The site on this bacterial four-helix bundle protein posed a mixed chemical problem. Its aliphatic and aromatic side chains lay among lysines, arginines and acidic residues, spread over helices and loops, so a binder had to cover nonpolar surface while accommodating the charges beside it.

Target sequence: MTKSKVYDLEERSFQFSKNVAIFCRKIPKNSANFIYVKQLLRSSSSIGANYIEANEALSKKDFRMRVKIARKEAKETAYWLRLLIETNNDKINKKEADNLFGEAIELKKILSAMIVK

Starting binder, an 87-residue minibinder: SKKEKKEAEELIEQIEEALEKKDAKELERLILKLAKNPEFRRQINFLFGPKSAEEIAKTLTEIYKKGGLSPKSFLYFLGGVIRRLAN

Modelled complex:
Amino acid sequence: MTKSKVYDLEERSFQFSKNVAIFCRKIPKNSANFIYVKQLLRSSSSIGANYIEANEALSKKDFRMRVKIARKEAKETAYWLRLLIETNNDKINKKEADNLFGEAIELKKILSAMIVK
Amino acid sequence: SKKEKKEAEELIEQIEEALEKKDAKELERLILKLAKNPEFRRQINFLFGPKSAEEIAKTLTEIYKKGGLSPKSFLYFLGGVIRRLAN
């Protein structure tokens, strides 16, 4: 394993995106869900991608801008998950969907903490 | 320095233990020790601007208490701070 136990947010966001992708493969295929899944996959993967770019920022302003974008993607991810939960009821794994929704909210809160004044 | 970063990582592990035990006094003590760590302070100063150790400790406590973060998510916030390199 690594030489120190560091709570790696880049890795956490990657695992979230992976778990969303796996969840999306199980979603019933209809015209509405095709749109929701497409949007969910884009927004969820963008959280980690923008956070990775934030960690390359050379200024506080650039860091904050990238983190705000990642936070926006986390909020949007929660929105698409809620749509899937409320329009698919017992046709999806509700426990898995609720867990993913909760994780999106936690990621948003972590990112919000990084830009507190 | 590498030593200071490792010390900060060890403090974060001790904070995990304090959170698991719900030991508020130990948590407060550890947060202050982390706020005095030079590497952690350098990262905080990059994120939030210059702050004294006492100001840092207060900010971290407010993030935990008022941010709505789970204990695990607070640890990931702290981990994110120490991974960020200041230039």
């Amino acid at each position: 394993m690594t030489k120190s136990k560091v709570y790696d947010l880049e890795e956490r966001s990657f695992q979230f995106s992976k778990n969303v992708a796996i969840f999306c493969r199980k979603i019933p295929k209809n015209s509405a869900n095709f749109i929701y899944v497409k949007q969910l996959l884009r927004s969820s993967s963008s959280i980690g991608a923008n956070y990775i770019e934030a960690n390359e920022a050379l200024s506080k302003k650039d860091f904050r801008m990238r983190v705000k974008i990642a936070r926006k993607e986390a909020k949007e991810t929660a929105y698409w998950l809620r749509l899937l939960i409320e329009t698919n009821n017992d046709k999806i794994n509700k426990k898995e969907a609720d867990n993913l929704f909760g994780e999106a909210i936690e990621l948003k809160k972590i990112l919000s903490a990084m830009i507190v004044k | 320095s590498k030593k200071e970063k490792k010390e900060a990582e060890e403090l974060i592990e001790q904070i995990e233990e304090a959170l698991e035990k719900k030991d508020a006094k130990e948590l407060e003590r550890l947060i202050l020790k982390l706020a005095k760590n030079p590497e952690f302070r350098r990262q905080i100063n990059f994120l939030f601007g210059p702050k004294s150790a006492e100001e840092i400790a207060k900010t971290l406590t407010e993030i935990y208490k008022k941010g709505g973060l789970s204990p695990k998510s607070f640890l990931y916030f702290l981990g994110g701070v120490i991974r960020r390199l200041a230039n």

All structures and outcomes were computed rather than measured, with each effect inferred by comparing predicted interfaces. Every candidate was built on the best design so far and compared with it. Substitutions always refer to the binder.

The first candidate, E16D, left computed binding essentially unchanged. In binder helix 1, Glu16 had formed a salt bridge with target Lys5 and both hydrogen-bonded to and rested against target Tyr7. The shorter aspartate kept the tyrosine interactions but lost the salt bridge, which therefore appeared dispensable. The starting design was retained.

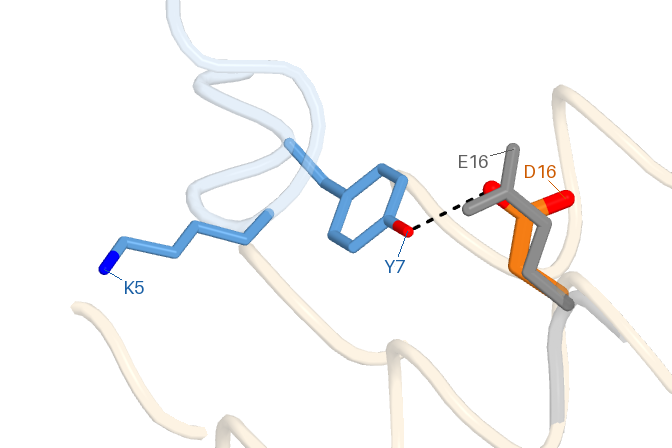
E16D near target Lys5 and Tyr7, with the old side chain in gray, the new one in orange and target residues in blue. Throughout, dashed lines are the polar contacts of just the one model drawn; the text follows the consensus of the predictions, so the two can differ.

With G49D, computed binding also stayed level. This binder loop position only grazed target Lys60 as either glycine or aspartate, and the added negative charge formed no salt bridge. Binder Glu16 and Phe48 lost nonpolar contact with target Tyr7 and Ile115, respectively, at no evident cost.

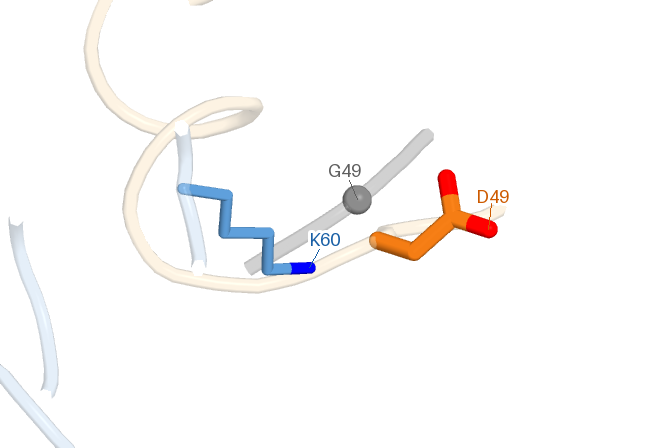
G49D beside target Lys60.

G68E + G80A made no appreciable difference to computed binding. Binder loop residue 68 hydrogen-bonded to target Lys109 through its backbone, an interaction that glutamate preserved. In helix 5, the new methyl group of Ala80 settled against target Met114, which glycine had only brushed, while binder Phe48 lost contact with target Ile115.

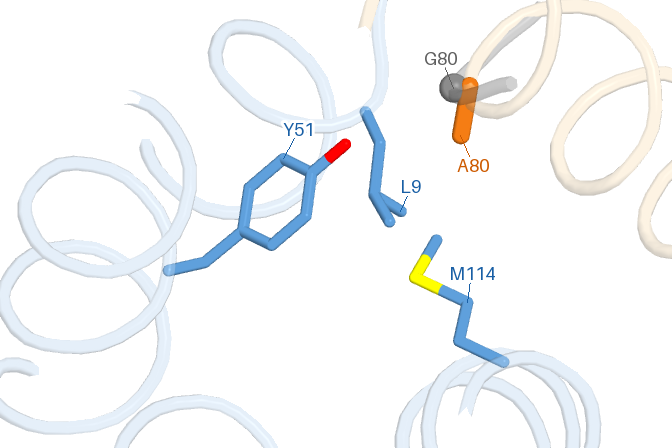
G80A with target Leu9, Tyr51 and Met114.

S73M + Y76L sent computed binding sharply down, and the binder could no longer be placed reliably. In helix 5, Ser73 had hydrogen-bonded to target Arg12 and Glu106, while Tyr76 had lain across target Tyr7, Asp8, Leu9 and Arg12. Methionine lacks the hydroxyl and leucine lacks the broad ring, so either substitution could have been responsible.

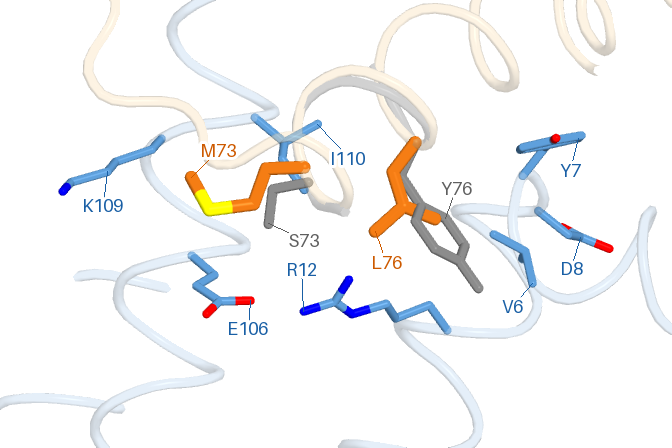
Y76L and S73M among target Val6, Tyr7, Asp8, Arg12, Glu106, Lys109 and Ile110.

Under L69S, computed binding fell steeply, again without a dependable model of the complex. From a binder loop, Leu69 had nestled against target Lys109 and Ile110. A small polar serine could hardly cover the lysine's hydrocarbon stem and the isoleucine, suggesting that this patch needed a sizeable nonpolar partner.

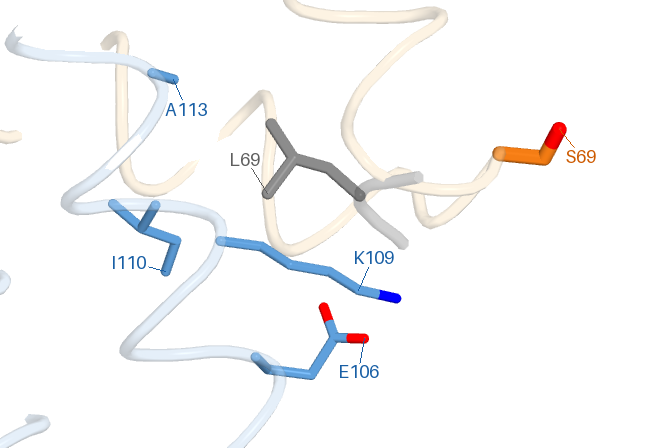
L69S overlaid on the earlier design's pose, with target Glu106, Lys109, Ile110 and Ala113.

For E16Y + L47S, computed binding went far down. Binder Tyr16 kept only a glancing contact with target Tyr7, losing the hydrogen bond and salt bridge of glutamate. In helix 3, serine gave up the close fit of Leu47 against target Phe63, and binder Arg84 lost its hydrogen bond to the backbone of target Ala57. Uncovering the phenylalanine was a plausible cause, but the substitutions were not separated.

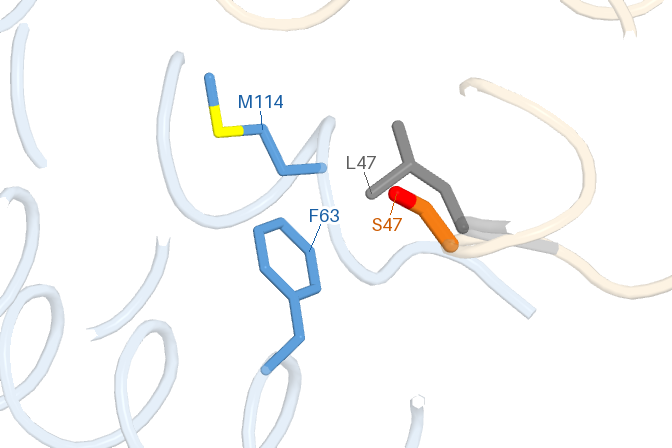
L47S near target Phe63 and Met114.

E9Q had no clear effect on computed binding. Glu9, in binder helix 1, had only skimmed target Val6, and glutamine made no persistent contact, consistent with a peripheral position where charge mattered little.

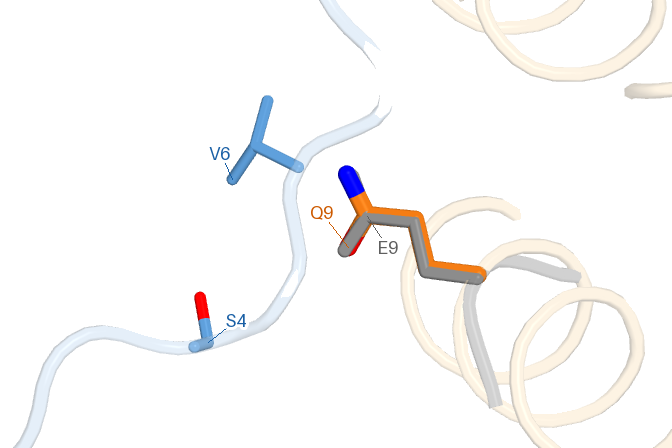
E9Q near target Ser4 and Val6.

R83N raised computed binding. Arg83, in binder helix 5, had made no lasting contact with the target, whereas asparagine leaned against target Lys5 and hydrogen-bonded to the backbone of target Val6. Binder Glu13 lost its own contact with that lysine. A short, neutral amide may have suited this loop better than a long cation near another positive charge. This candidate became the best design so far.

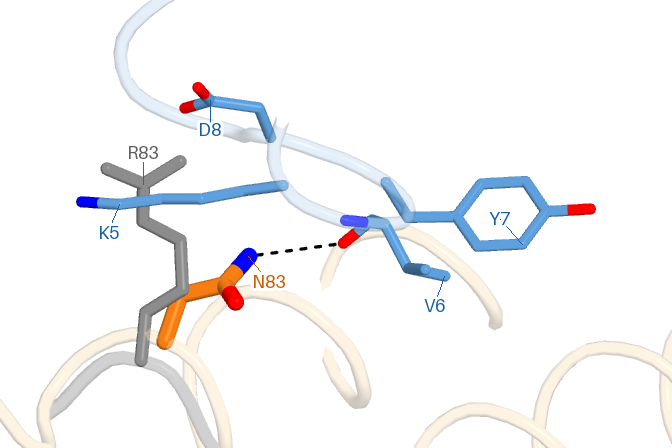
R83N alongside target Lys5, Val6, Tyr7 and Asp8.

With L75I + Y76K, computed binding dropped heavily and the binder's placement became uncertain. Both helix 5 residues had contacted target Tyr7. Lysine removed the aromatic ring at position 76 and would have brought positive charge toward target Arg12, while the branched isoleucine may have fitted the helix less well. Two large losses now involved binder Tyr76, although neither isolated it.

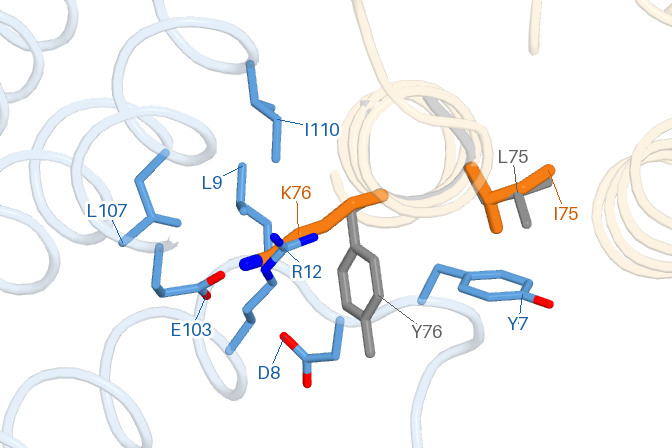
Y76K and L75I overlaid on the earlier design's pose, with target Tyr7, Asp8, Leu9, Arg12 and Ile110 among the residues shown.

Computed binding held steady for F46W + G68E. In binder helix 3, tryptophan met target Ser59, Lys60 and Phe63 just as phenylalanine had, and Glu68 again kept the backbone hydrogen bond to target Lys109. The larger ring found no new partner, and binder Arg84 lost contact with target Asn55.

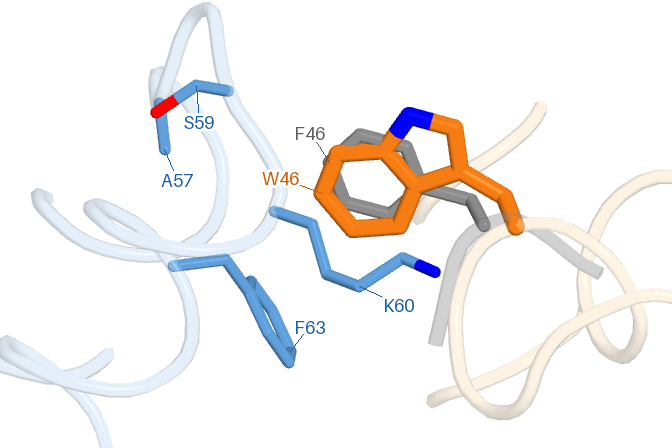
F46W with target Ala57, Ser59, Lys60 and Phe63.

I63L + L69F lowered computed binding. In binder helix 4, Leu63 sat more closely against target Ala113 than isoleucine had. Binder Phe69 also reached that alanine and kept target Lys109, but lost target Ile110. A rigid ring may have fitted this patch poorly, though a contribution from position 63 could not be excluded.

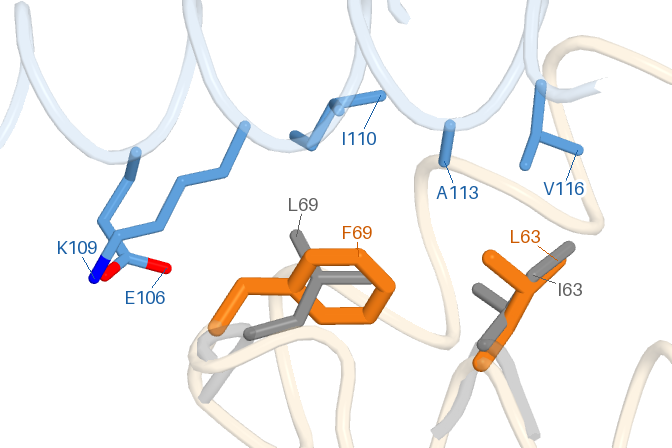
L69F and I63L near target Glu106, Lys109, Ile110, Ala113 and Val116.

F46W alone produced no real shift in computed binding. The indole again contacted target Ser59, Lys60 and Phe63, while binder Glu16 lost its nonpolar contact with target Tyr7. Either aromatic side chain seemed adequate in this setting.

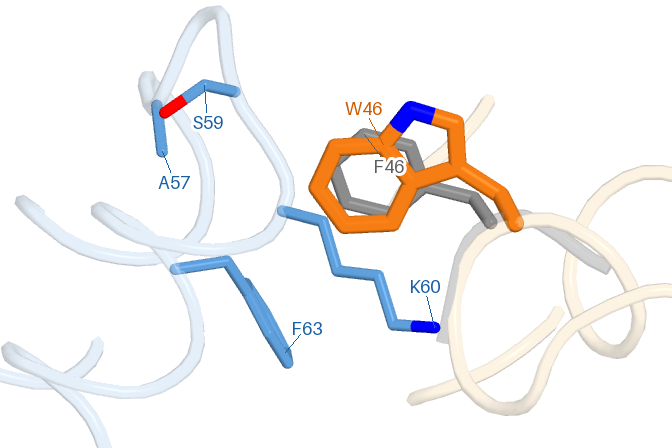
F46W beside target Ala57, Ser59, Lys60 and Phe63.

After L75A + G79Q, computed binding remained about the same. In binder helix 5, alanine still reached target Tyr7, and Gln79 added a contact with that ring, as did binder Glu13. Meanwhile, binder Asn83 lost its interactions with target Lys5 and Val6, and binder Glu9 lost contact with the valine. Gains and losses may have cancelled, and leucine was evidently not essential at position 75.

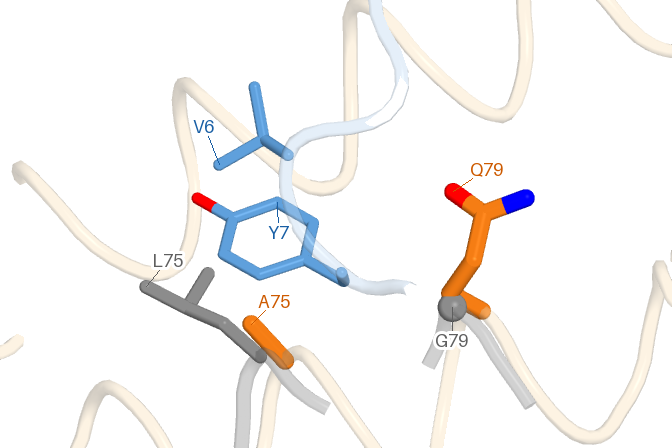
G79Q and L75A near target Val6 and Tyr7.

S73D moved computed binding neither up nor down. Aspartate replaced the serine's hydrogen bonds with a salt bridge to target Arg12, but placed its negative charge close to target Glu106. Binder Ser70 also lost its hydrogen bonds to that glutamate. The attraction probably just offset these costs, whereas neutral serine could engage both charged residues.

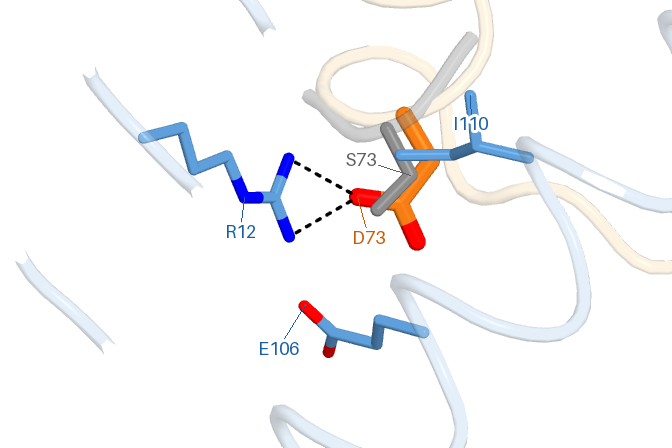
S73D with target Arg12, Glu106 and Ile110.

G80A on its own left computed binding where it was. The methyl group contacted target Leu9 and Met114, while binder Arg84 lost contact with target Asn55. There was room for alanine, but the added contact brought no net benefit.

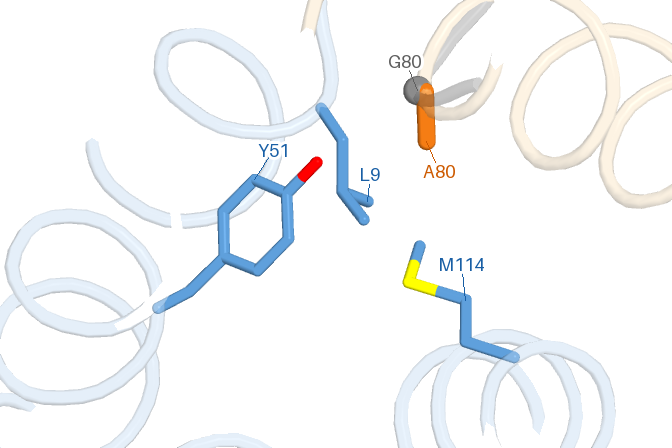
G80A among target Leu9, Tyr51 and Met114.

Computed binding was indifferent to N45S. Neither side chain at this position in binder helix 3 engaged the target consistently, although nearby binder Leu47 gained contact with target Met114.

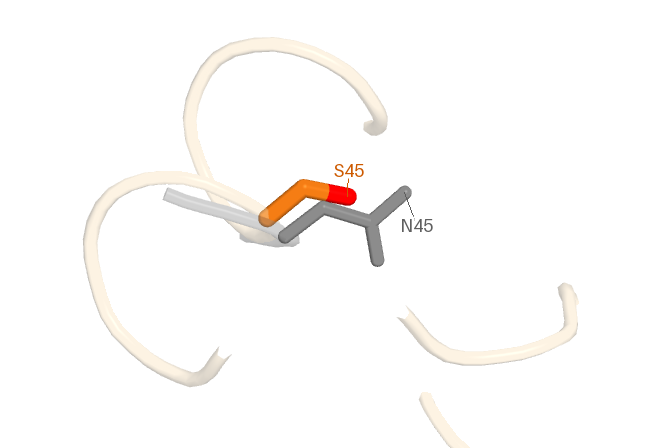
N45S, with no target residue close enough to be shown.

I63A brought computed binding down. Isoleucine and alanine both made only marginal contact with target Ala113, so direct contacts did not explain the decline. Binder Ser70 lost its backbone hydrogen bond to target Glu106, hinting that bulk in helix 4 helped to support the adjacent binder loop.

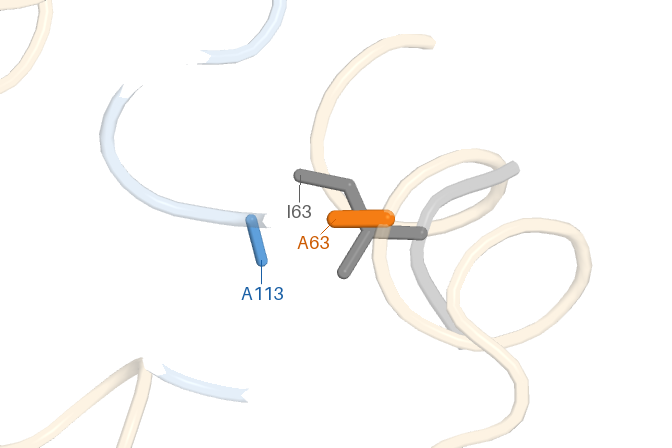
I63A near target Ala113.

With E13L + L69M, computed binding went up. In binder helix 1, Leu13 made a nonpolar contact with target Val6, which glutamate had scarcely reached. Met69 preserved the contacts with target Lys109 and Ile110, and binder Ile63 closed onto target Ala113. Better coverage of the valine and the flexibility of methionine were both plausible causes, and neither was tested alone. Both substitutions joined R83N in the best design so far.

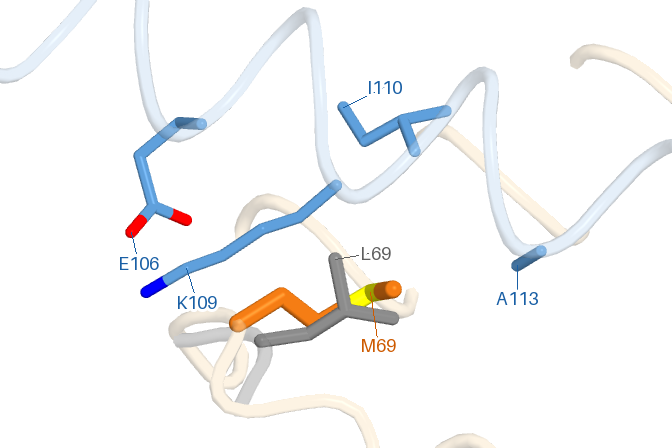
L69M with target Glu106, Lys109, Ile110 and Ala113.

F46W + S73D reduced computed binding, although each had been neutral on the preceding design. Binder Phe46 now also reached target Leu58, a contact that tryptophan lacked. Asp73 again paired with target Arg12 while crowding the like charge of target Glu106. Binder Ser70 lost its hydrogen bonds to that glutamate, and binder Ile63 drew away from target Ala113. Small costs may have accumulated, or the altered background may have been less tolerant.

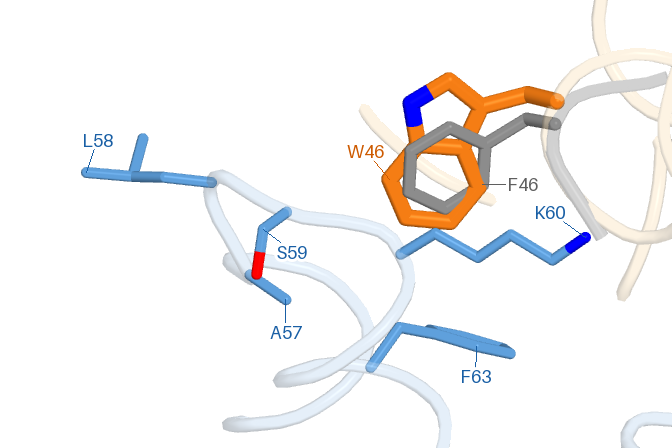
F46W with target Ala57, Leu58, Ser59, Lys60 and Phe63.

The best design overall carried E13L + L69M + R83N. Its computed binding exceeded that of the starting design, and its interface was predicted with confidence.

Final binder sequence: SKKEKKEAEELILQIEEALEKKDAKELERLILKLAKNPEFRRQINFLFGPKSAEEIAKTLTEIYKKGGMSPKSFLYFLGGVINRLAN

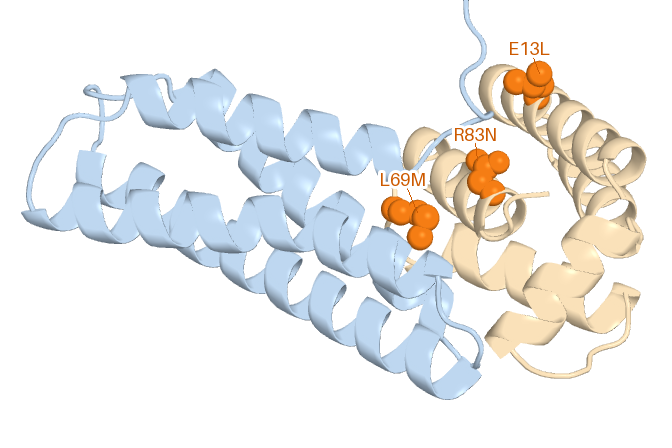
The final complex, with the target in pale blue, the binder in pale orange and side chains that differ from the start as orange spheres.

The predictions favored a binder that covered the target's nonpolar patches with well-fitted side chains. Target Lys109 and Ile110 called for leucine or methionine at binder position 69, supported by a bulky aliphatic residue such as Ile63. The target stretch from Tyr7 to Arg12 was best served by keeping binder Tyr76, and target Phe63 by binder Leu47 and an aromatic residue at 46, although the evidence for Tyr76 and Leu47 came from paired substitutions. Binder Phe48 and Phe77 contacted target Met114 but were never varied.

At the polar margins, the models favored neutral hydrogen-bonding groups: binder Asn83 at the backbone of target Val6, and binder Ser70 and Ser73 at target Glu106. Binder Leu13 against Val6 belonged to a favorable pair. They disfavored shrinking binder positions 63 or 69, as well as combinations that removed Tyr76 or Leu47 or put a ring at 69. Extra charge at binder positions 49, 68 and 73 and extra bulk at 46 and 80 offered no predicted gain.